Substitutions in a nanobody designed against GPA-13

The target is the guanine nucleotide-binding protein alpha-13 subunit (gpa-13) of Caenorhabditis briggsae.

Target sequence: GCNSSSLNKLQVPEVRASRSNTPASQKSSDQSYSHIRLLLLGSAESGKTTVLEQVRLLYKQHFTESEYFHRRAFIYHNIFKCIKSLCRAMKMSDIGFADPINMGRSQSIIADEENHYGIFSKELAEKIKCIWADKSMQSLYARRSQFNLNDSAAYFLNNLDKINTLDYKPSDRDLIMAYVPTCGVQNVIFTASNQSFQLFDIGGQKIDRRKWATQYEGIDAIFFCLAISEYDQKMNEDMVTNRLDDALKLLETISEEPMFATTPIYLFLNEIDVFCEKLDVIPLSNYRKDFPGGDQDDALDFMENLAVAALGKRDKSLYRVYRCIAIDTQMMAELLSTVFKDIMKRKR

Starting nanobody, numbered sequentially along the chain: EVQLVESGGGVVQPGGSLRLSCAASGFPFRFFALYWYRQAAGIERELIASISSAGKTNYVDSVKGRFTISRDNSENTMYLQMNSLRAEDTGLYYCARAPSGTLRAFQLSPSEYDYWGQGTLVTVSS

The predicted pose of the binder on its target:
Amino acid sequence: GCNSSSLNKLQVPEVRASRSNTPASQKSSDQSYSHIRLLLLGSAESGKTTVLEQVRLLYKQHFTESEYFHRRAFIYHNIFKCIKSLCRAMKMSDIGFADPINMGRSQSIIADEENHYGIFSKELAEKIKCIWADKSMQSLYARRSQFNLNDSAAYFLNNLDKINTLDYKPSDRDLIMAYVPTCGVQNVIFTASNQSFQLFDIGGQKIDRRKWATQYEGIDAIFFCLAISEYDQKMNEDMVTNRLDDALKLLETISEEPMFATTPIYLFLNEIDVFCEKLDVIPLSNYRKDFPGGDQDDALDFMENLAVAALGKRDKSLYRVYRCIAIDTQMMAELLSTVFKDIMKRKR
Amino acid sequence: EVQLVESGGGVVQPGGSLRLSCAASGFPFRFFALYWYRQAAGIERELIASISSAGKTNYVDSVKGRFTISRDNSENTMYLQMNSLRAEDTGLYYCARAPSGTLRAFQLSPSEYDYWGQGTLVTVSS
Repeated sequence: GCNSSSLNKLQVPEVRASRSNTPASQKSSDQSYSHIRLLLLGSAESGKTTVLEQVRLLYKQHFTESEYFHRRAFIYHNIFKCIKSLCRAMKMSDIGFADPINMGRSQSIIADEENHYGIFSKELAEKIKCIWADKSMQSLYARRSQFNLNDSAAYFLNNLDKINTLDYKPSDRDLIMAYVPTCGVQNVIFTASNQSFQLFDIGGQKIDRRKWATQYEGIDAIFFCLAISEYDQKMNEDMVTNRLDDALKLLETISEEPMFATTPIYLFLNEIDVFCEKLDVIPLSNYRKDFPGGDQDDALDFMENLAVAALGKRDKSLYRVYRCIAIDTQMMAELLSTVFKDIMKRKR
Repeated sequence: EVQLVESGGGVVQPGGSLRLSCAASGFPFRFFALYWYRQAAGIERELIASISSAGKTNYVDSVKGRFTISRDNSENTMYLQMNSLRAEDTGLYYCARAPSGTLRAFQLSPSEYDYWGQGTLVTVSS
């Protein structure tokens, strides 16, 4: 879906991806069967929910047919919200459509207040296809970072004909690429290398520092997702605060939290593909005056150093830093295996 | 599943040339640094060349000016062009990738978790 500030405020029906709603602070009464307990943190659009979905996919947490239908609904909704956001961006940029007929189509899309959780009518699908194919729209999309647009937009829009059929069943990749809001505390219990794990994703809830001891007691490791591509993005809430700075401040807060003083942090520097693409059109030095310049390798090293600096005085044995593309299942399979092995070593 | 498959080895005379290939699959190739290692008989594997995701190259002194590492991200393939071959270049050549998510400088050595191909034999007759 699209990740603009206005889209983040849209009322979207809460769809639970897992039936496991156990609070993070809940302890097992049988200590001989304790799971290794993992807490997944990061901003809503850092890719943390994608990591949860990758764990579900890779560690055989099968989706029911009902879950596929729920995810399908959000795929339609995401497509509509993305094209609507692009139409709004075109209007605000004062760029005219290459085909003037698309002006009327765009105005119709902007005015449409329906949420569109189902298959599109033939008329709506045609509007979306024509707008997306417009050369001016494609030019605008090439500058998508300026409009806070989700990188998965092209993925779904290019496949609209396949998706807009009555018998469409989302592929595993469709499920990974789709944005589905997390409601409440979600968790996944799974087995990796004969060890039971429980991964908690706290979506939509404000973390209440007064309740951290009761909610996060017994956490064996923290997964922190940081979307490094957001160096040029502002917070939706105030449109002033830099999103990367805010995420780094959150990481600093977590790293300094006394209850996590001995808890290893596994830091996932996510969206390296988007980051490298963005560097070509939005120089990092425009937003990070402390960046000395260089190629994409230098920029990636710089971002890694920023993240490590946010960890402050944390002992080197208590964190690991990984570069990742959370939507890439092949990469994530290897990365997660390495991470779980490291976590298991620490428990001895 | 990470796979690395070397090819292009063979027998050449001193002063000759060979081009080795390393075909990769199972990971997003364009975002990983890649390495060529060499193992002569009775000697431990040694790093000879590396190429970053951005295409920056590094070479050990013994091959500088003679060997050229390159990559083709569209074909998920790394190459080693070896010119002016010498008898001491004889050995089994491996391509390698550091562990997924290559840990920061404060982490374990890549050699502990490197992924390797099966190797391709280069013989330079003296």

All structures and binding effects described here are computed rather than measured.

Step 1. One would expect the Phe32Leu variant to bind far more weakly than the starting design, which remains the baseline. In the binder's CDR1 loop, Phe32 rests against Met331 on a target helix; with leucine there, the nanobody cannot be placed reliably. Aromatic rings pair well with methionine, and a smaller, branched side chain may be a poor replacement for that flat surface.

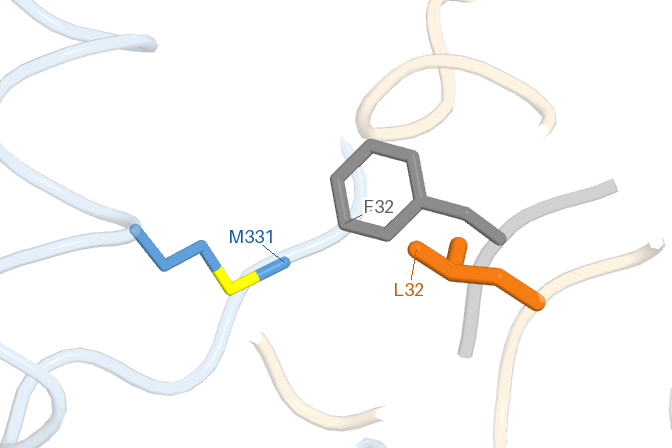
Phe32Leu beside target Met331, with the old side chain in gray, the new one in orange and the target in blue. In every panel, a dashed line is a polar contact in that particular model; the text follows the consensus of the predictions, so the two can differ.

Step 2. Against the target, the Phe32Tyr form is predicted to perform far better than the baseline, and replaces it. Tyrosine keeps the ring against target Met331 and adds a hydroxyl group. No new partner appears for that hydroxyl, so the contacts leave the size of the gain unexplained.

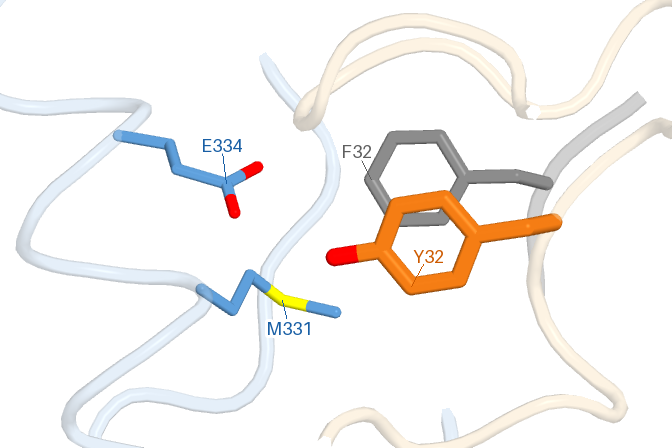
Phe32Tyr with target Met331 and Glu334.

Step 3. In the models, Tyr32Trp+Arg97Tyr appears to compromise binding severely, and the pair is dropped. In the baseline, binder Tyr32 meets target Met331, while Arg97 in CDR3 forms a salt bridge with target Glu334. The variant has no dependable bound arrangement. The bulk of tryptophan, the loss of the positive charge or both could be responsible.

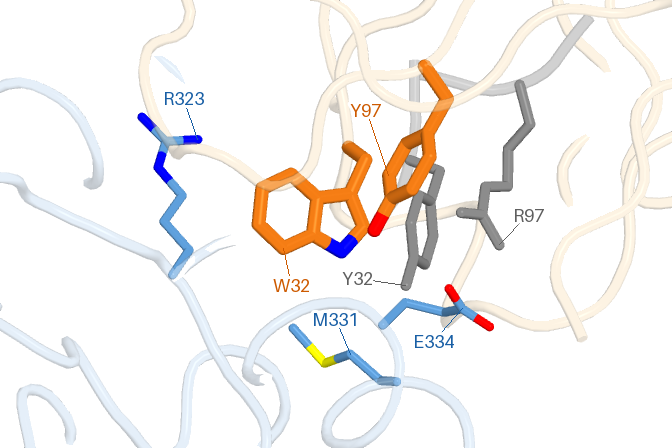
Tyr32Trp+Arg97Tyr with target Arg323, Met331 and Glu334.

Step 4. The Lys56His variant loses much of its predicted affinity and is set aside. Lys56, in the binder's CDR2, forms salt bridges with target Asp295 and Asp298, whereas histidine only hydrogen-bonds to Asp295. A shorter, mostly uncharged side chain probably serves this acidic patch poorly. Contacts also shift elsewhere: binder Pro28, for example, leaves target Ile325 and Asp328, and the backbone of binder Gly26 bonds to target Gln330.

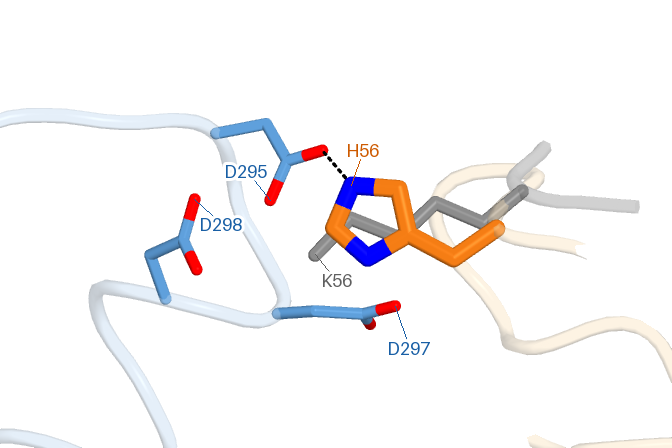
Lys56His with target Asp295, Asp297 and Asp298.

Step 5. One would expect Ala54Arg to weaken binding greatly, so the baseline stands. Ala54 in CDR2 lies against target Asp295 and Asp297, and its backbone hydrogen-bonds to the latter. With arginine, the placement of the nanobody becomes uncertain. Although a positive charge complements aspartates, this position may sit too close to the target for so long a side chain.

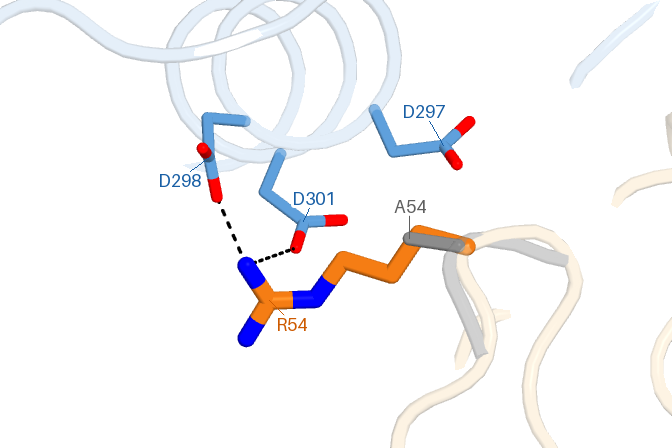
Ala54Arg with target Asp297, Asp298 and Asp301, the old binder superimposed on the new pose.

Step 6. The Phe31Tyr+Lys56Arg form is computed to perform better than the baseline, and both substitutions are carried forward. In CDR1, Tyr31 covers the same target residues as phenylalanine: Ile272, Asp273, Cys276 and Ile325. Binder Arg56 keeps the salt bridges to target Asp295 and Asp298 and extends them to Asp297. Meanwhile binder Arg104 meets target Asp301, and binder Ala54 leaves Asp295. Arginine's broad guanidinium group plausibly spans the acidic patch better than lysine's amine, but neither substitution can be credited alone.

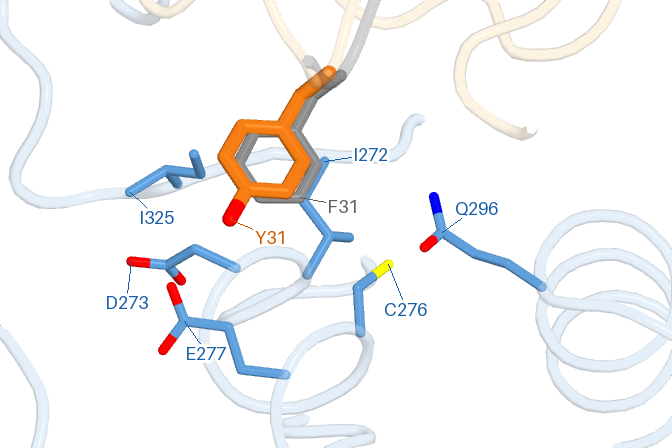
Phe31Tyr with target Ile272, Asp273, Cys276 and Ile325 among the residues shown.

Step 7. By prediction, Tyr31Phe+Arg97Gln appears to compromise binding heavily, and is not kept. The nanobody adopts a different pose, in which its Phe31 still meets target Ile272, Cys276 and Ile325, loses Asp273 and makes a backbone hydrogen bond to Arg323. Binder Gln97 finds no lasting partner in place of the salt bridge to target Glu334. Since earlier baselines tolerate Phe31, the lost charge is the likelier cause, though it is not tested alone.

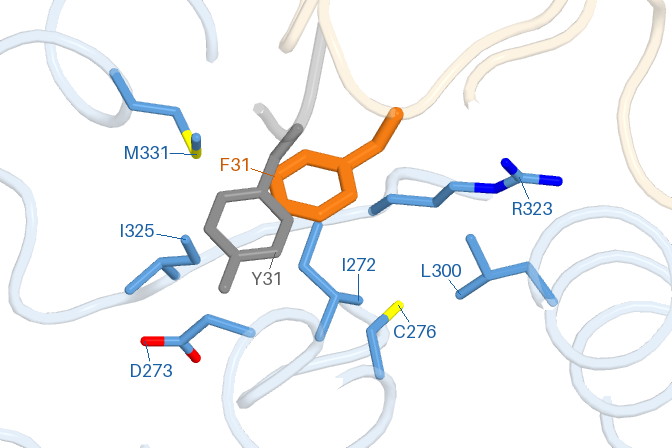
Tyr31Phe with target residues including Ile272, Asp273, Cys276, Arg323 and Ile325.

Step 8. The Ala54Gly variant gains a little predicted affinity and becomes the baseline. Alanine presses against target Asp297, while glycine only grazes Gln296 and Asp297. Taken with the arginine result, this suggests that small size suits binder position 54, perhaps because it lets CDR2 settle more easily against the target.

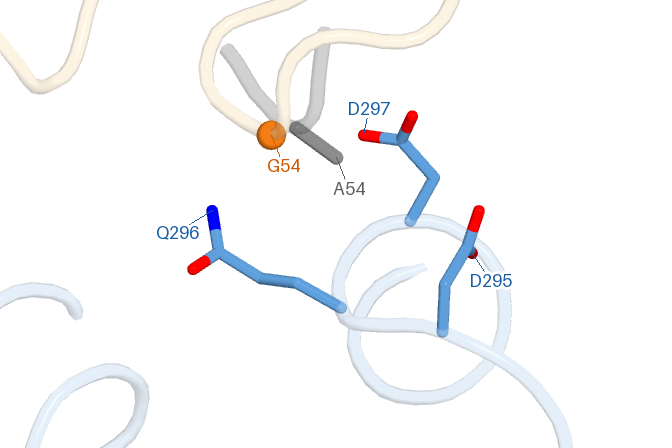
Ala54Gly with target Asp295, Gln296 and Asp297.

Step 9. One would expect the Pro28Val variant to bind about as tightly as the baseline, which is retained. Pro28 in CDR1 leans on target Asp328, and valine makes only glancing contact there. Neither side chain can hydrogen-bond to a carboxylate, which may explain the tie. Elsewhere, binder Ser100 gains a hydrogen bond to the backbone of target Met331, and binder Arg104 loses its salt bridge to target Glu304.

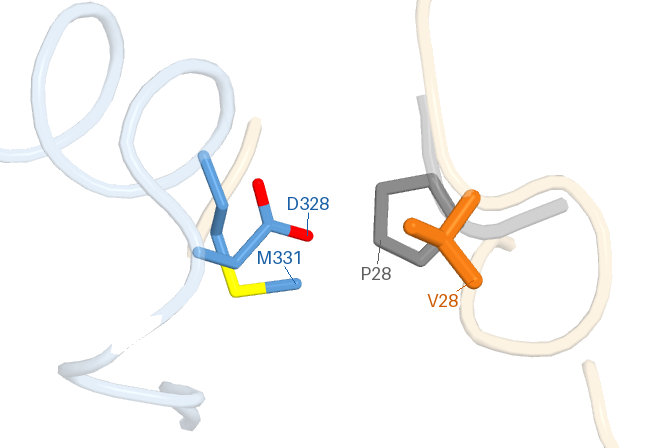
Pro28Val with target Asp328 and Met331.

Step 10. The Arg104Trp form is modelled as performing far worse than the baseline and is discarded. Arg104 in CDR3 pairs with target Glu304; with tryptophan, no convincing complex emerges. That particular bridge disappears in step 9 without net cost, so the trouble may lie in putting a bulky, neutral ring where an acidic helix favors a flexible cation.

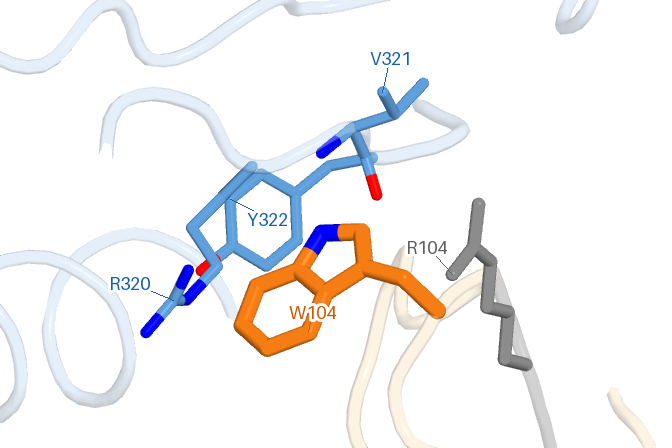
Arg104Trp with target Arg320, Val321 and Tyr322, the old binder superimposed on the new pose.

Step 11. In the calculations, Pro28Ser appears to boost binding, and it joins the baseline. Where proline offers target Asp328 only a nonpolar surface, serine forms a hydrogen bond with it. Because valine brings no benefit, the gain probably comes from this polar pairing more than from the removal of proline.

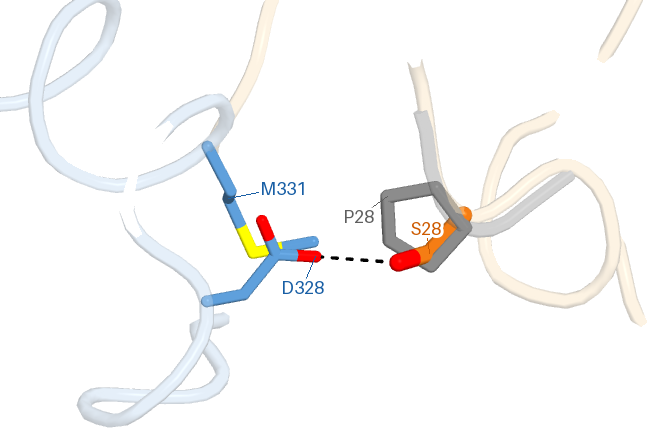
Pro28Ser with target Asp328 and Met331.

Step 12. The Arg30Lys variant roughly keeps its predicted affinity, and arginine stays in the baseline. Either side chain at this CDR1 position merely brushes target Glu277. An exchange that preserves charge at so marginal a contact would be expected to matter little, and an added hydrogen bond from binder Ser100 to the backbone of target Met331 brings no evident advantage.

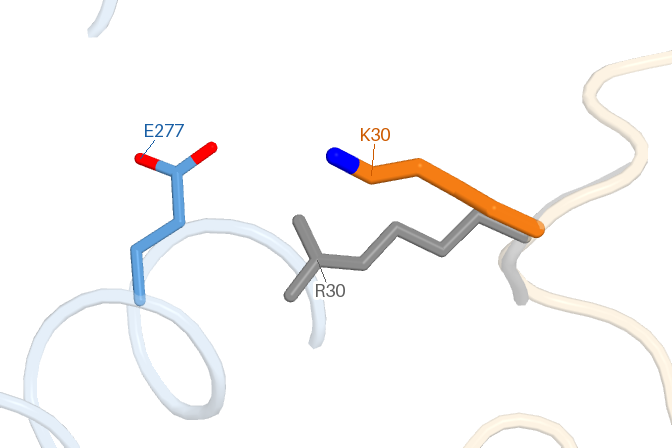
Arg30Lys with target Glu277.

Step 13. One would expect the Ser53Leu variant to hold the target about as tightly as the baseline, and it is not adopted. Ser53 in CDR2 hydrogen-bonds to target Gln296, whereas leucine lies against Gln296 and Leu300. Binder Tyr115 gains a hydrogen bond to target Gln330, and binder Arg56 loses its salt bridge to target Asp297. The gains and losses may simply cancel.

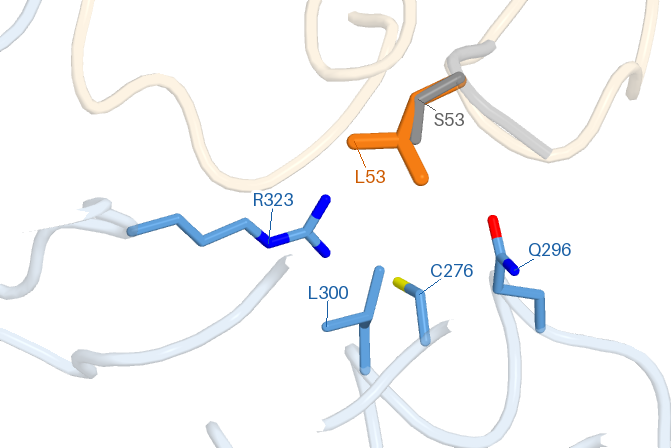
Ser53Leu with target Cys276, Gln296, Leu300 and Arg323.

Step 14. As modelled, Ser53Val appears to be neutral, so serine remains. Valine gives up the hydrogen bond and only skims target Gln296 and Asp297. Binder Arg56 loses its hold on Asp297, but the backbone of binder Gly54 bonds to that residue, and binder Tyr31 gains contact with target Cys276. Position 53 seems tolerant, perhaps because neighboring contacts can readjust.

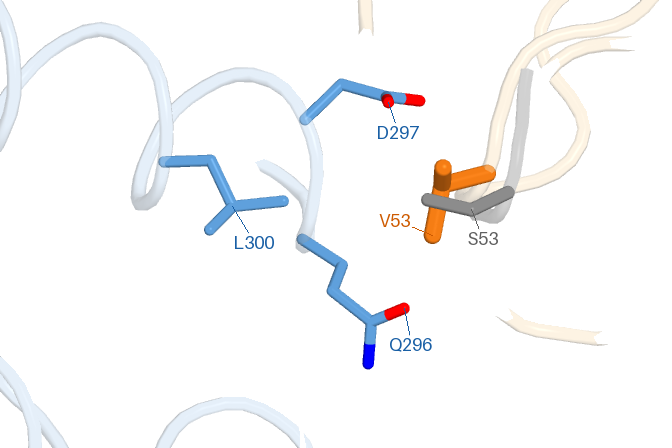
Ser53Val with target Gln296, Asp297 and Leu300.

The best design overall is the baseline from step 11, which carries Pro28Ser+Phe31Tyr+Phe32Tyr+Ala54Gly+Lys56Arg. It is predicted to bind far better than the start, and its interface is modelled with confidence.

Final sequence: EVQLVESGGGVVQPGGSLRLSCAASGFSFRYYALYWYRQAAGIERELIASISSGGRTNYVDSVKGRFTISRDNSENTMYLQMNSLRAEDTGLYYCARAPSGTLRAFQLSPSEYDYWGQGTLVTVSS

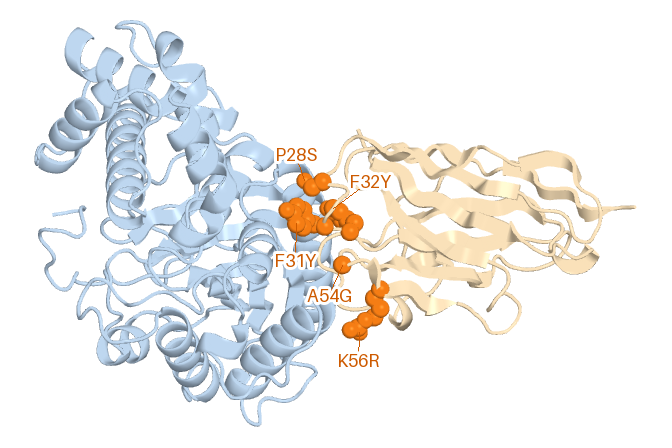
The whole final complex, with the target in pale blue, the binder in pale orange and the side chains that differ from the start as orange spheres.

The predictions favor a binder that meets this acidic surface with positive charges and hydrogen-bond donors. In the final model, binder Arg56 engages target Asp295, Asp297 and Asp298, binder Arg104 pairs with target Asp301, and binder Arg97 joins Ser100 and Tyr115 around target Glu334. Binder Gly101 and Leu103, never varied, lie along the target strand that includes Arg323.

In the binder's CDR1, the favored residues are tyrosine at 32 against target Met331, serine at 28 facing target Asp328, and tyrosine at 31 over target Ile325, although only aromatic residues are tried at 31 and never alone. Binder position 54 does best when very small, while 30 and 53 accept the substitutions tried without predicted benefit. The changes to avoid are leucine at 32, a long side chain at 54, and loss of the positive charge at 56, at 104 and probably at 97.